Student: What surface does this minibinder cover on its target, the hydrogenase maturation factor HypA?

Tutor: One face of a helix, the edge of the neighbouring strands, and a short loop between strands. Every structure and binding outcome here is computed, with nothing measured.

Student: The target sequence is: MHELSLCQALLQLLRRQAAEQRFNRIKQVWLEIGALAAVDPDAMSFAFMAASQGTLADGAVLHLLYCPGRGRCRLCHAEVEMTQWYQSCPRCGAFQLQALSGEGVTIRELEVE

The starting binder is: NRYRKSIEIFEDEKGEPMARLILSDGDDPNRILPFVDIPVEDIEKGVSIDSIDLSQFSEEEIEEIKEAFKEFLQ

How do they meet?

Tutor: The binder's first strand runs along the target's, with binder Ile9 pairing backbones with target Val105. Binder Arg20 forms a salt bridge with target Glu103, and the binder's helices lean on the target helix. Mutations are always in the binder, and each design is compared with the template, the best so far.

Student: For tighter predicted binding, is it worth synthesizing a design with glutamate 8 to aspartate, glutamate 11 to leucine, arginine 31 to lysine and glutamine 74 to glutamate?

Tutor: No, it is predicted to bind far worse. Glu8 lies against target Ser101, Gly102 and Gly104; the shorter aspartate bonds to target Thr106 instead. Leu11 packs but cannot keep the hydrogen bonds to target His2 and Ser5. Positions 31 and 74 are peripheral, though no single mutation can be blamed.

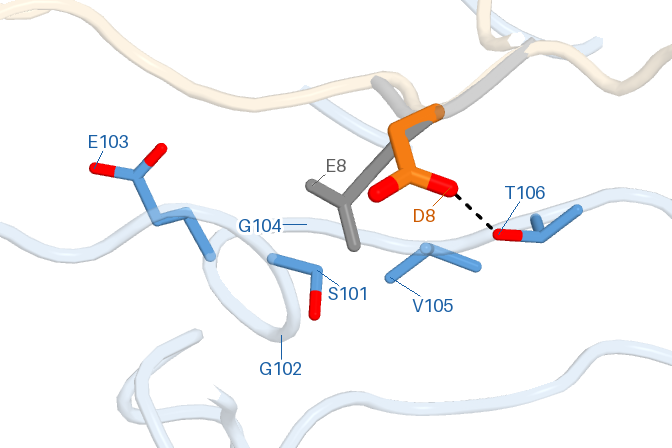
Glutamate 8 to aspartate beside target Ser101 through Thr106, with the old side chain gray, the new orange and target residues blue. Only one of the repeated predictions is pictured each time, with dashes for its possible hydrogen bonds; the text counts only contacts that most of the models share.

Student: If the template acquires proline 34 to leucine, which way does binding move?

Tutor: Upward, the prediction says, so this becomes the template. Neither residue steadily touches the target, but nearby binder Asn30 now rests against target Arg70. Replacing proline may let the third strand and the loop before it settle differently.

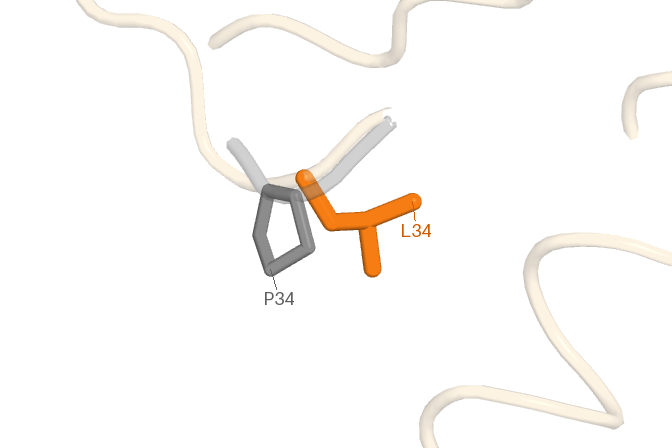
Proline 34 to leucine, with no target residue near enough to draw.

Student: Characterise the outcome of phenylalanine 10 to threonine, asparagine 30 to aspartate, isoleucine 32 to tryptophan and glycine 46 to tyrosine.

Tutor: Greatly impaired predicted binding, with no reliable placement of the binder. In the template, Phe10 touches target Glu103, Asn30 holds target Arg70, and Ile32 nestles against target Arg70 and Leu100. Tryptophan might crowd that spot, but the mutations cannot be separated.

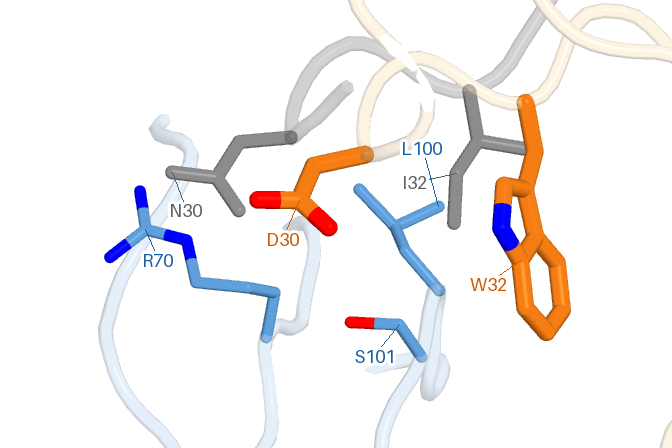
Isoleucine 32 to tryptophan and asparagine 30 to aspartate, near target Arg70, Leu100 and Ser101.

Student: I need to at least match the template. Does arginine 20 to valine, asparagine 30 to tryptophan, isoleucine 43 to glutamine and glutamate 71 to serine clear that bar?

Tutor: No, it is expected to fall far short, and its pose is uncertain. Valine cannot reproduce Arg20's salt bridge or its hydrogen bonds to the backbone of target Ala99 and Leu100. Glutamine also puts a polar group where Ile43 meets target Leu13. Either could contribute.

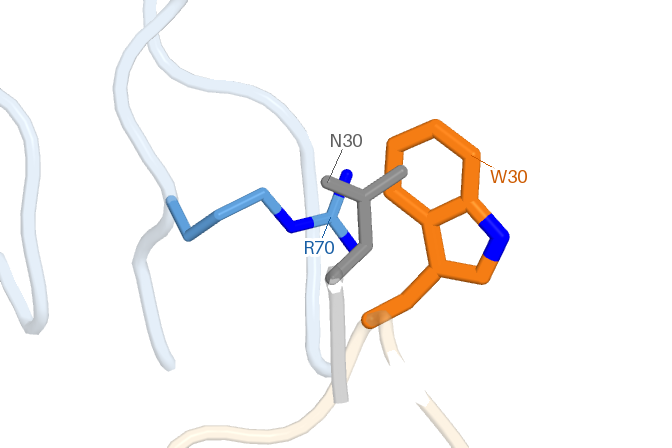
Asparagine 30 to tryptophan near target Arg70, overlaid on the template's pose.

Student: Should glutamate 11 to lysine, proline 17 to leucine, valine 40 to serine and glutamate 44 to threonine go into affinity maturation?

Tutor: Optional; predicted binding is about the same, so the template stays. Lys11 still bonds to target Ser5, and Leu17 gains packing on target Ser5 and Leu6. Ser40 only grazes target Ala9, and Thr44 gives up the salt bridge to target Arg15. Gains and losses may cancel.

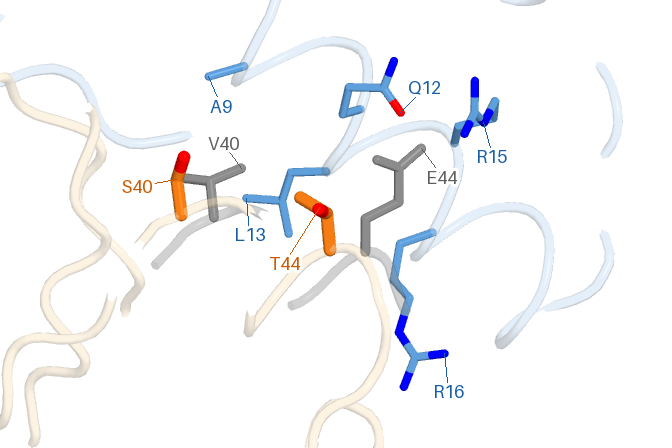
Glutamate 44 to threonine and valine 40 to serine, beside target Ala9, Gln12, Leu13, Arg15 and Arg16.

Student: Is predicted binding better after isoleucine 7 to glutamate, phenylalanine 10 to aspartate, proline 17 to valine and leucine 73 to lysine?

Tutor: No, it is modelled as worse. Position 7 loses its hydrophobic contact with target Leu13, and Asp10 brings negative charge close to target Glu103. These plausibly outweigh Val17's new packing on the target helix.

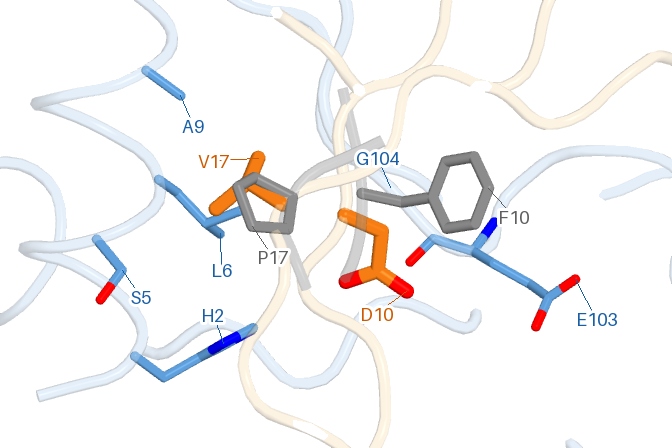
Phenylalanine 10 to aspartate and proline 17 to valine, near target Ser5, Ala9, Glu103 and Gly104.

Student: Is isoleucine 7 to proline, glutamate 8 to lysine, glutamate 44 to lysine and glutamate 71 to serine worth making?

Tutor: No, predicted binding is far worse, with no dependable pose. Proline may distort the first strand, Lys8 replaces the glutamate bonded to target Gly102, and Lys44 could repel target Arg15. Their shares are unknown.

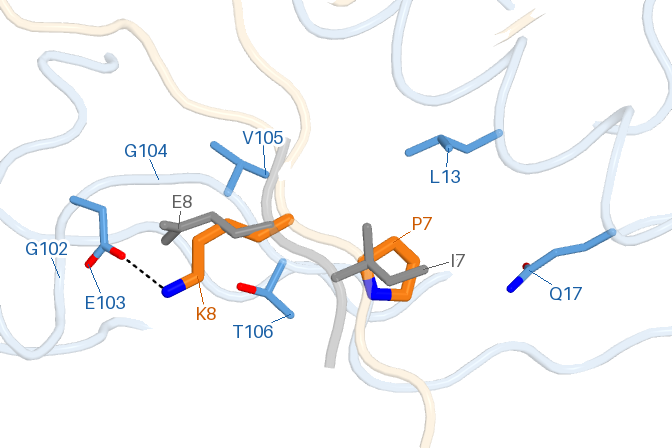
Glutamate 8 to lysine and isoleucine 7 to proline, near target Leu13 and Gly102 through Thr106.

Student: Suppose the template takes isoleucine 9 to valine. Where does binding go?

Tutor: Probably nowhere; the prediction stays flat and the template stands. Valine keeps the backbone pairing with target Val105 and still reaches target Leu13. Both side chains are branched, hydrophobic and suited to strands.

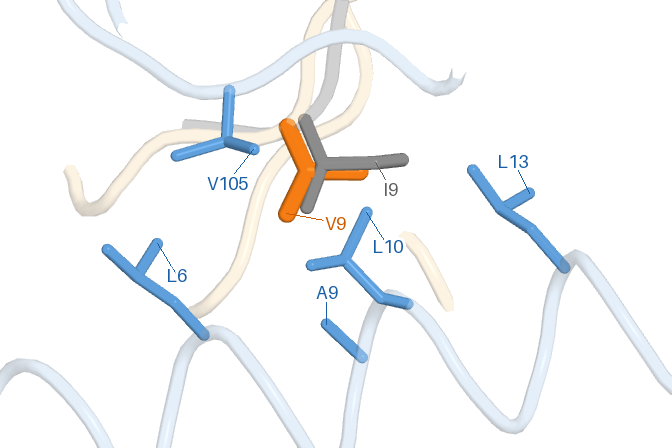
Isoleucine 9 to valine among target Leu6, Ala9, Leu10, Leu13 and Val105.

Student: How would you characterise isoleucine 7 to alanine?

Tutor: Impaired binding, as computed. Alanine no longer reaches target Leu13, and binder Ile9 and Ile43 lose that contact too. Ile7 seems to help hold a hydrophobic cluster together.

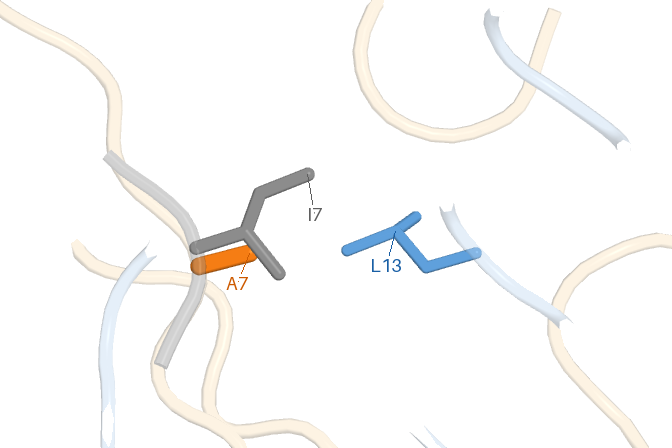
Isoleucine 7 to alanine beside target Leu13.

Student: Does glutamate 11 to serine at least equal the template?

Tutor: Yes, it is predicted to match it, without replacing it. Serine drops the hydrogen bond to target Ser5 but keeps the one to target His2. The negative charge here appears dispensable.

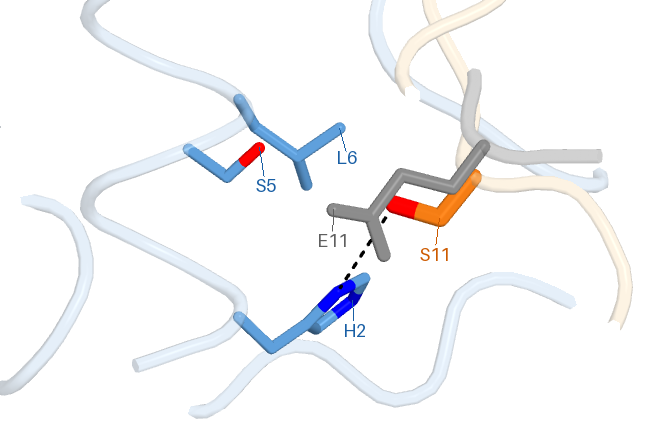
Glutamate 11 to serine near target His2, Ser5 and Leu6.

Student: Do isoleucine 9 to valine, proline 17 to isoleucine, arginine 31 to histidine and glutamate 64 to leucine belong in a maturation round?

Tutor: Yes; together they boost predicted binding and become the template. Val9 packs among target Ala9, Leu10, Leu13 and Val105. Ile17 rests on target Ser5, whereas proline only brushes the helix. His31 hardly meets the target, and Leu64 has no steady contact. Valine alone makes little difference, so the credit stays with the combination.

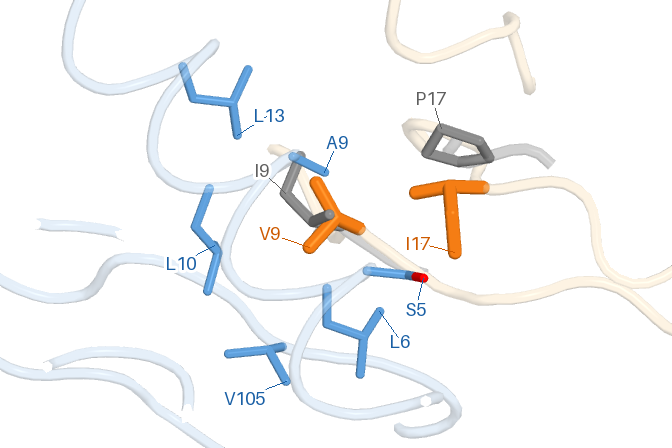
Isoleucine 9 to valine and proline 17 to isoleucine, beside target Ser5, Leu6, Ala9, Leu10, Leu13 and Val105.

Student: Is modelled binding better or not after glutamate 8 to proline, arginine 20 to glutamate, valine 40 to alanine and glutamate 44 to aspartate?

Tutor: Not; it is predicted to be far worse. The binder shifts, and none of these positions keeps a steady contact. Glu20 reverses the charge that pairs with target Glu103, and Pro8 may disturb the strand, but neither is tested alone.

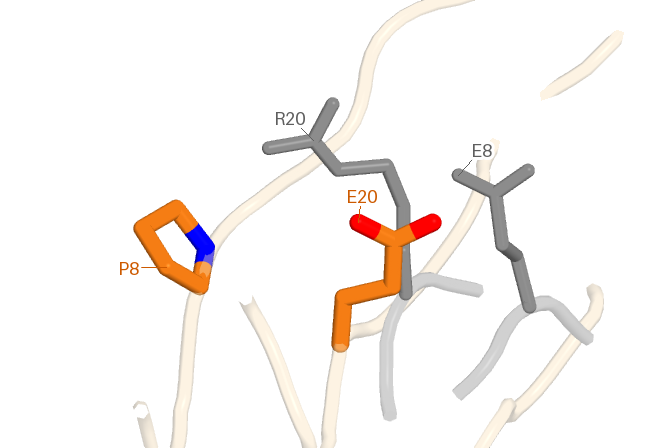
Glutamate 8 to proline and arginine 20 to glutamate, with the old binder overlaid on the new pose and no target residue close enough to show.

Student: Would lysine 5 to phenylalanine be worth synthesizing?

Tutor: No, it is predicted to bind more weakly. Neither side chain steadily touches the target, so the contacts leave this unexplained.

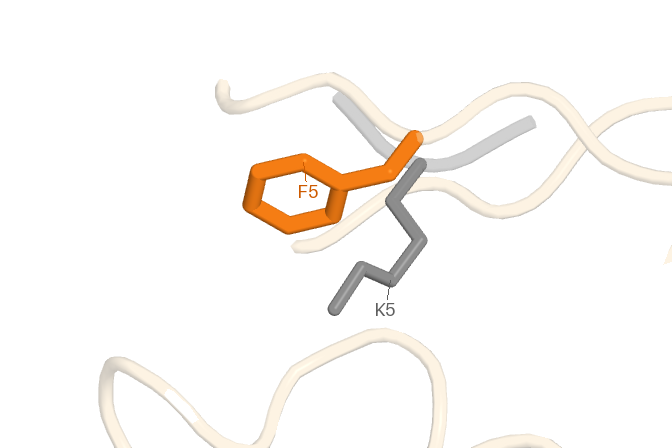
Lysine 5 to phenylalanine, with no target residue within drawing range.

Student: Which way would binding move with isoleucine 7 to tyrosine, valine 9 to proline, glutamate 11 to aspartate and isoleucine 43 to glutamine?

Tutor: Sharply downward in the prediction, with no trustworthy pose. Proline lacks the backbone NH that strand pairing uses, making it a suspect opposite target Val105. However, positions 7 and 43, which both touch target Leu13, change too.

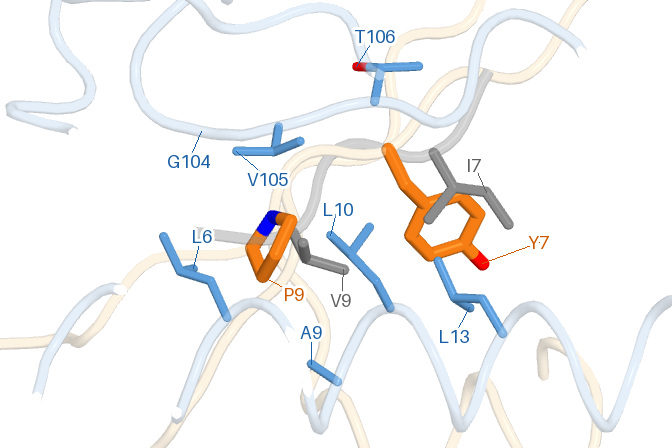
Valine 9 to proline and isoleucine 7 to tyrosine, overlaid on the template's pose near target Leu10, Leu13 and Val105.

Student: What is the outcome of aspartate 27 to asparagine?

Tutor: Essentially unchanged predicted binding, so it is not kept. This loop position makes no steady target contact, charged or neutral.

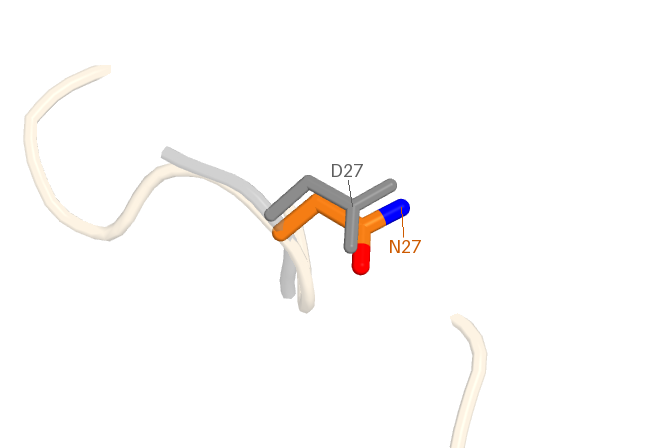
Aspartate 27 to asparagine, too far from the target for any of its residues to appear.

Student: Does isoleucine 17 to lysine meet the template's standard?

Tutor: No, it is computed to fall short. Lysine touches target Ser5 and Ala9, but binder Ile7 and Val9 lose some hydrophobic packing. A long, charged side chain may unsettle the neighbouring strand.

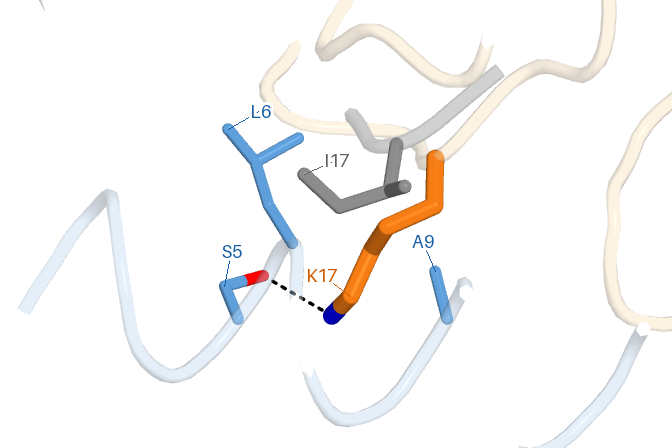
Isoleucine 17 to lysine beside target Ser5, Leu6 and Ala9.

Student: Should isoleucine 32 to tyrosine go forward for maturation?

Tutor: No; it undermines predicted binding. Ile32 packs on target Arg70 and Leu100 and makes a backbone hydrogen bond with target Arg72. Tyrosine loses all this and merely skims target Ser101, suggesting the ring fits poorly.

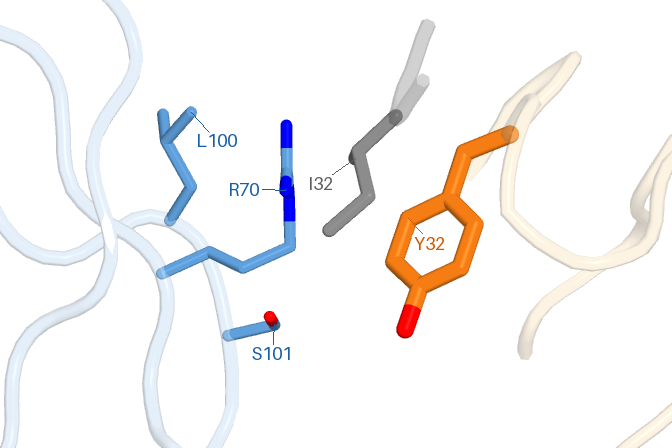
Isoleucine 32 to tyrosine near target Arg70, Leu100 and Ser101.

Student: Does glutamate 41 to glutamine make computed binding better?

Tutor: No, the prediction is about level, and the template stays. Either residue only brushes target Gln12, so the charge probably matters little.

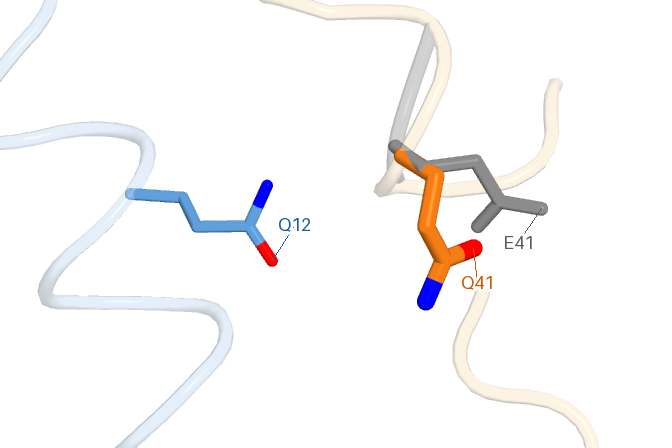
Glutamate 41 to glutamine near target Gln12.

Student: Is isoleucine 22 to tryptophan worth making if my goal is tighter predicted binding?

Tutor: No, it is expected to bind far worse. Isoleucine lightly touches target Leu100 and Ser101, while tryptophan presses on Ser101. Despite the closer contact, its bulk may crowd the interface or the binder's own fold.

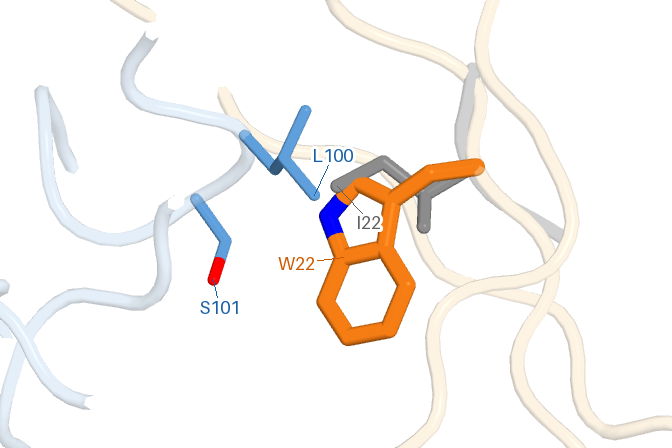
Isoleucine 22 to tryptophan beside target Leu100 and Ser101.

Student: Which design is best overall?

Tutor: The one carrying proline 34 to leucine, isoleucine 9 to valine, proline 17 to isoleucine, arginine 31 to histidine and glutamate 64 to leucine. It is predicted to bind far better than the start, with a confidently modelled interface.

Its sequence is: NRYRKSIEVFEDEKGEIMARLILSDGDDPNHILLFVDIPVEDIEKGVSIDSIDLSQFSEEEIELIKEAFKEFLQ

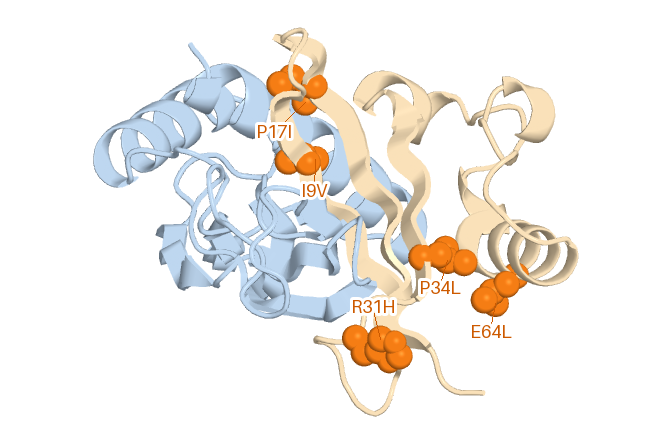
The final complex, with the target pale blue, the binder pale orange and side chains that differ from the start as orange spheres.

Student: So what does this target want from a binder?

Tutor: The predictions favor a strand paired with target Val105, with valine or isoleucine at binder position 9 and Ile7 and Ile43 alongside, covering target Leu13. They also favor binder Ile17 against the helix, Ile32 against target Arg70 and Leu100, and leucine over proline at binder position 34.

The best design keeps binder Glu8 at the target loop and Arg20 paired with target Glu103, though these are only ever changed alongside other mutations. Binder positions 11, 27 and 41 accept the neutral polar replacements tried singly.

The predictions argue against alanine at binder position 7, lysine at 17, and aromatic rings at 5, 22 or 32. Less certainly, they discourage proline in the first strand and added negative charge near target Glu103.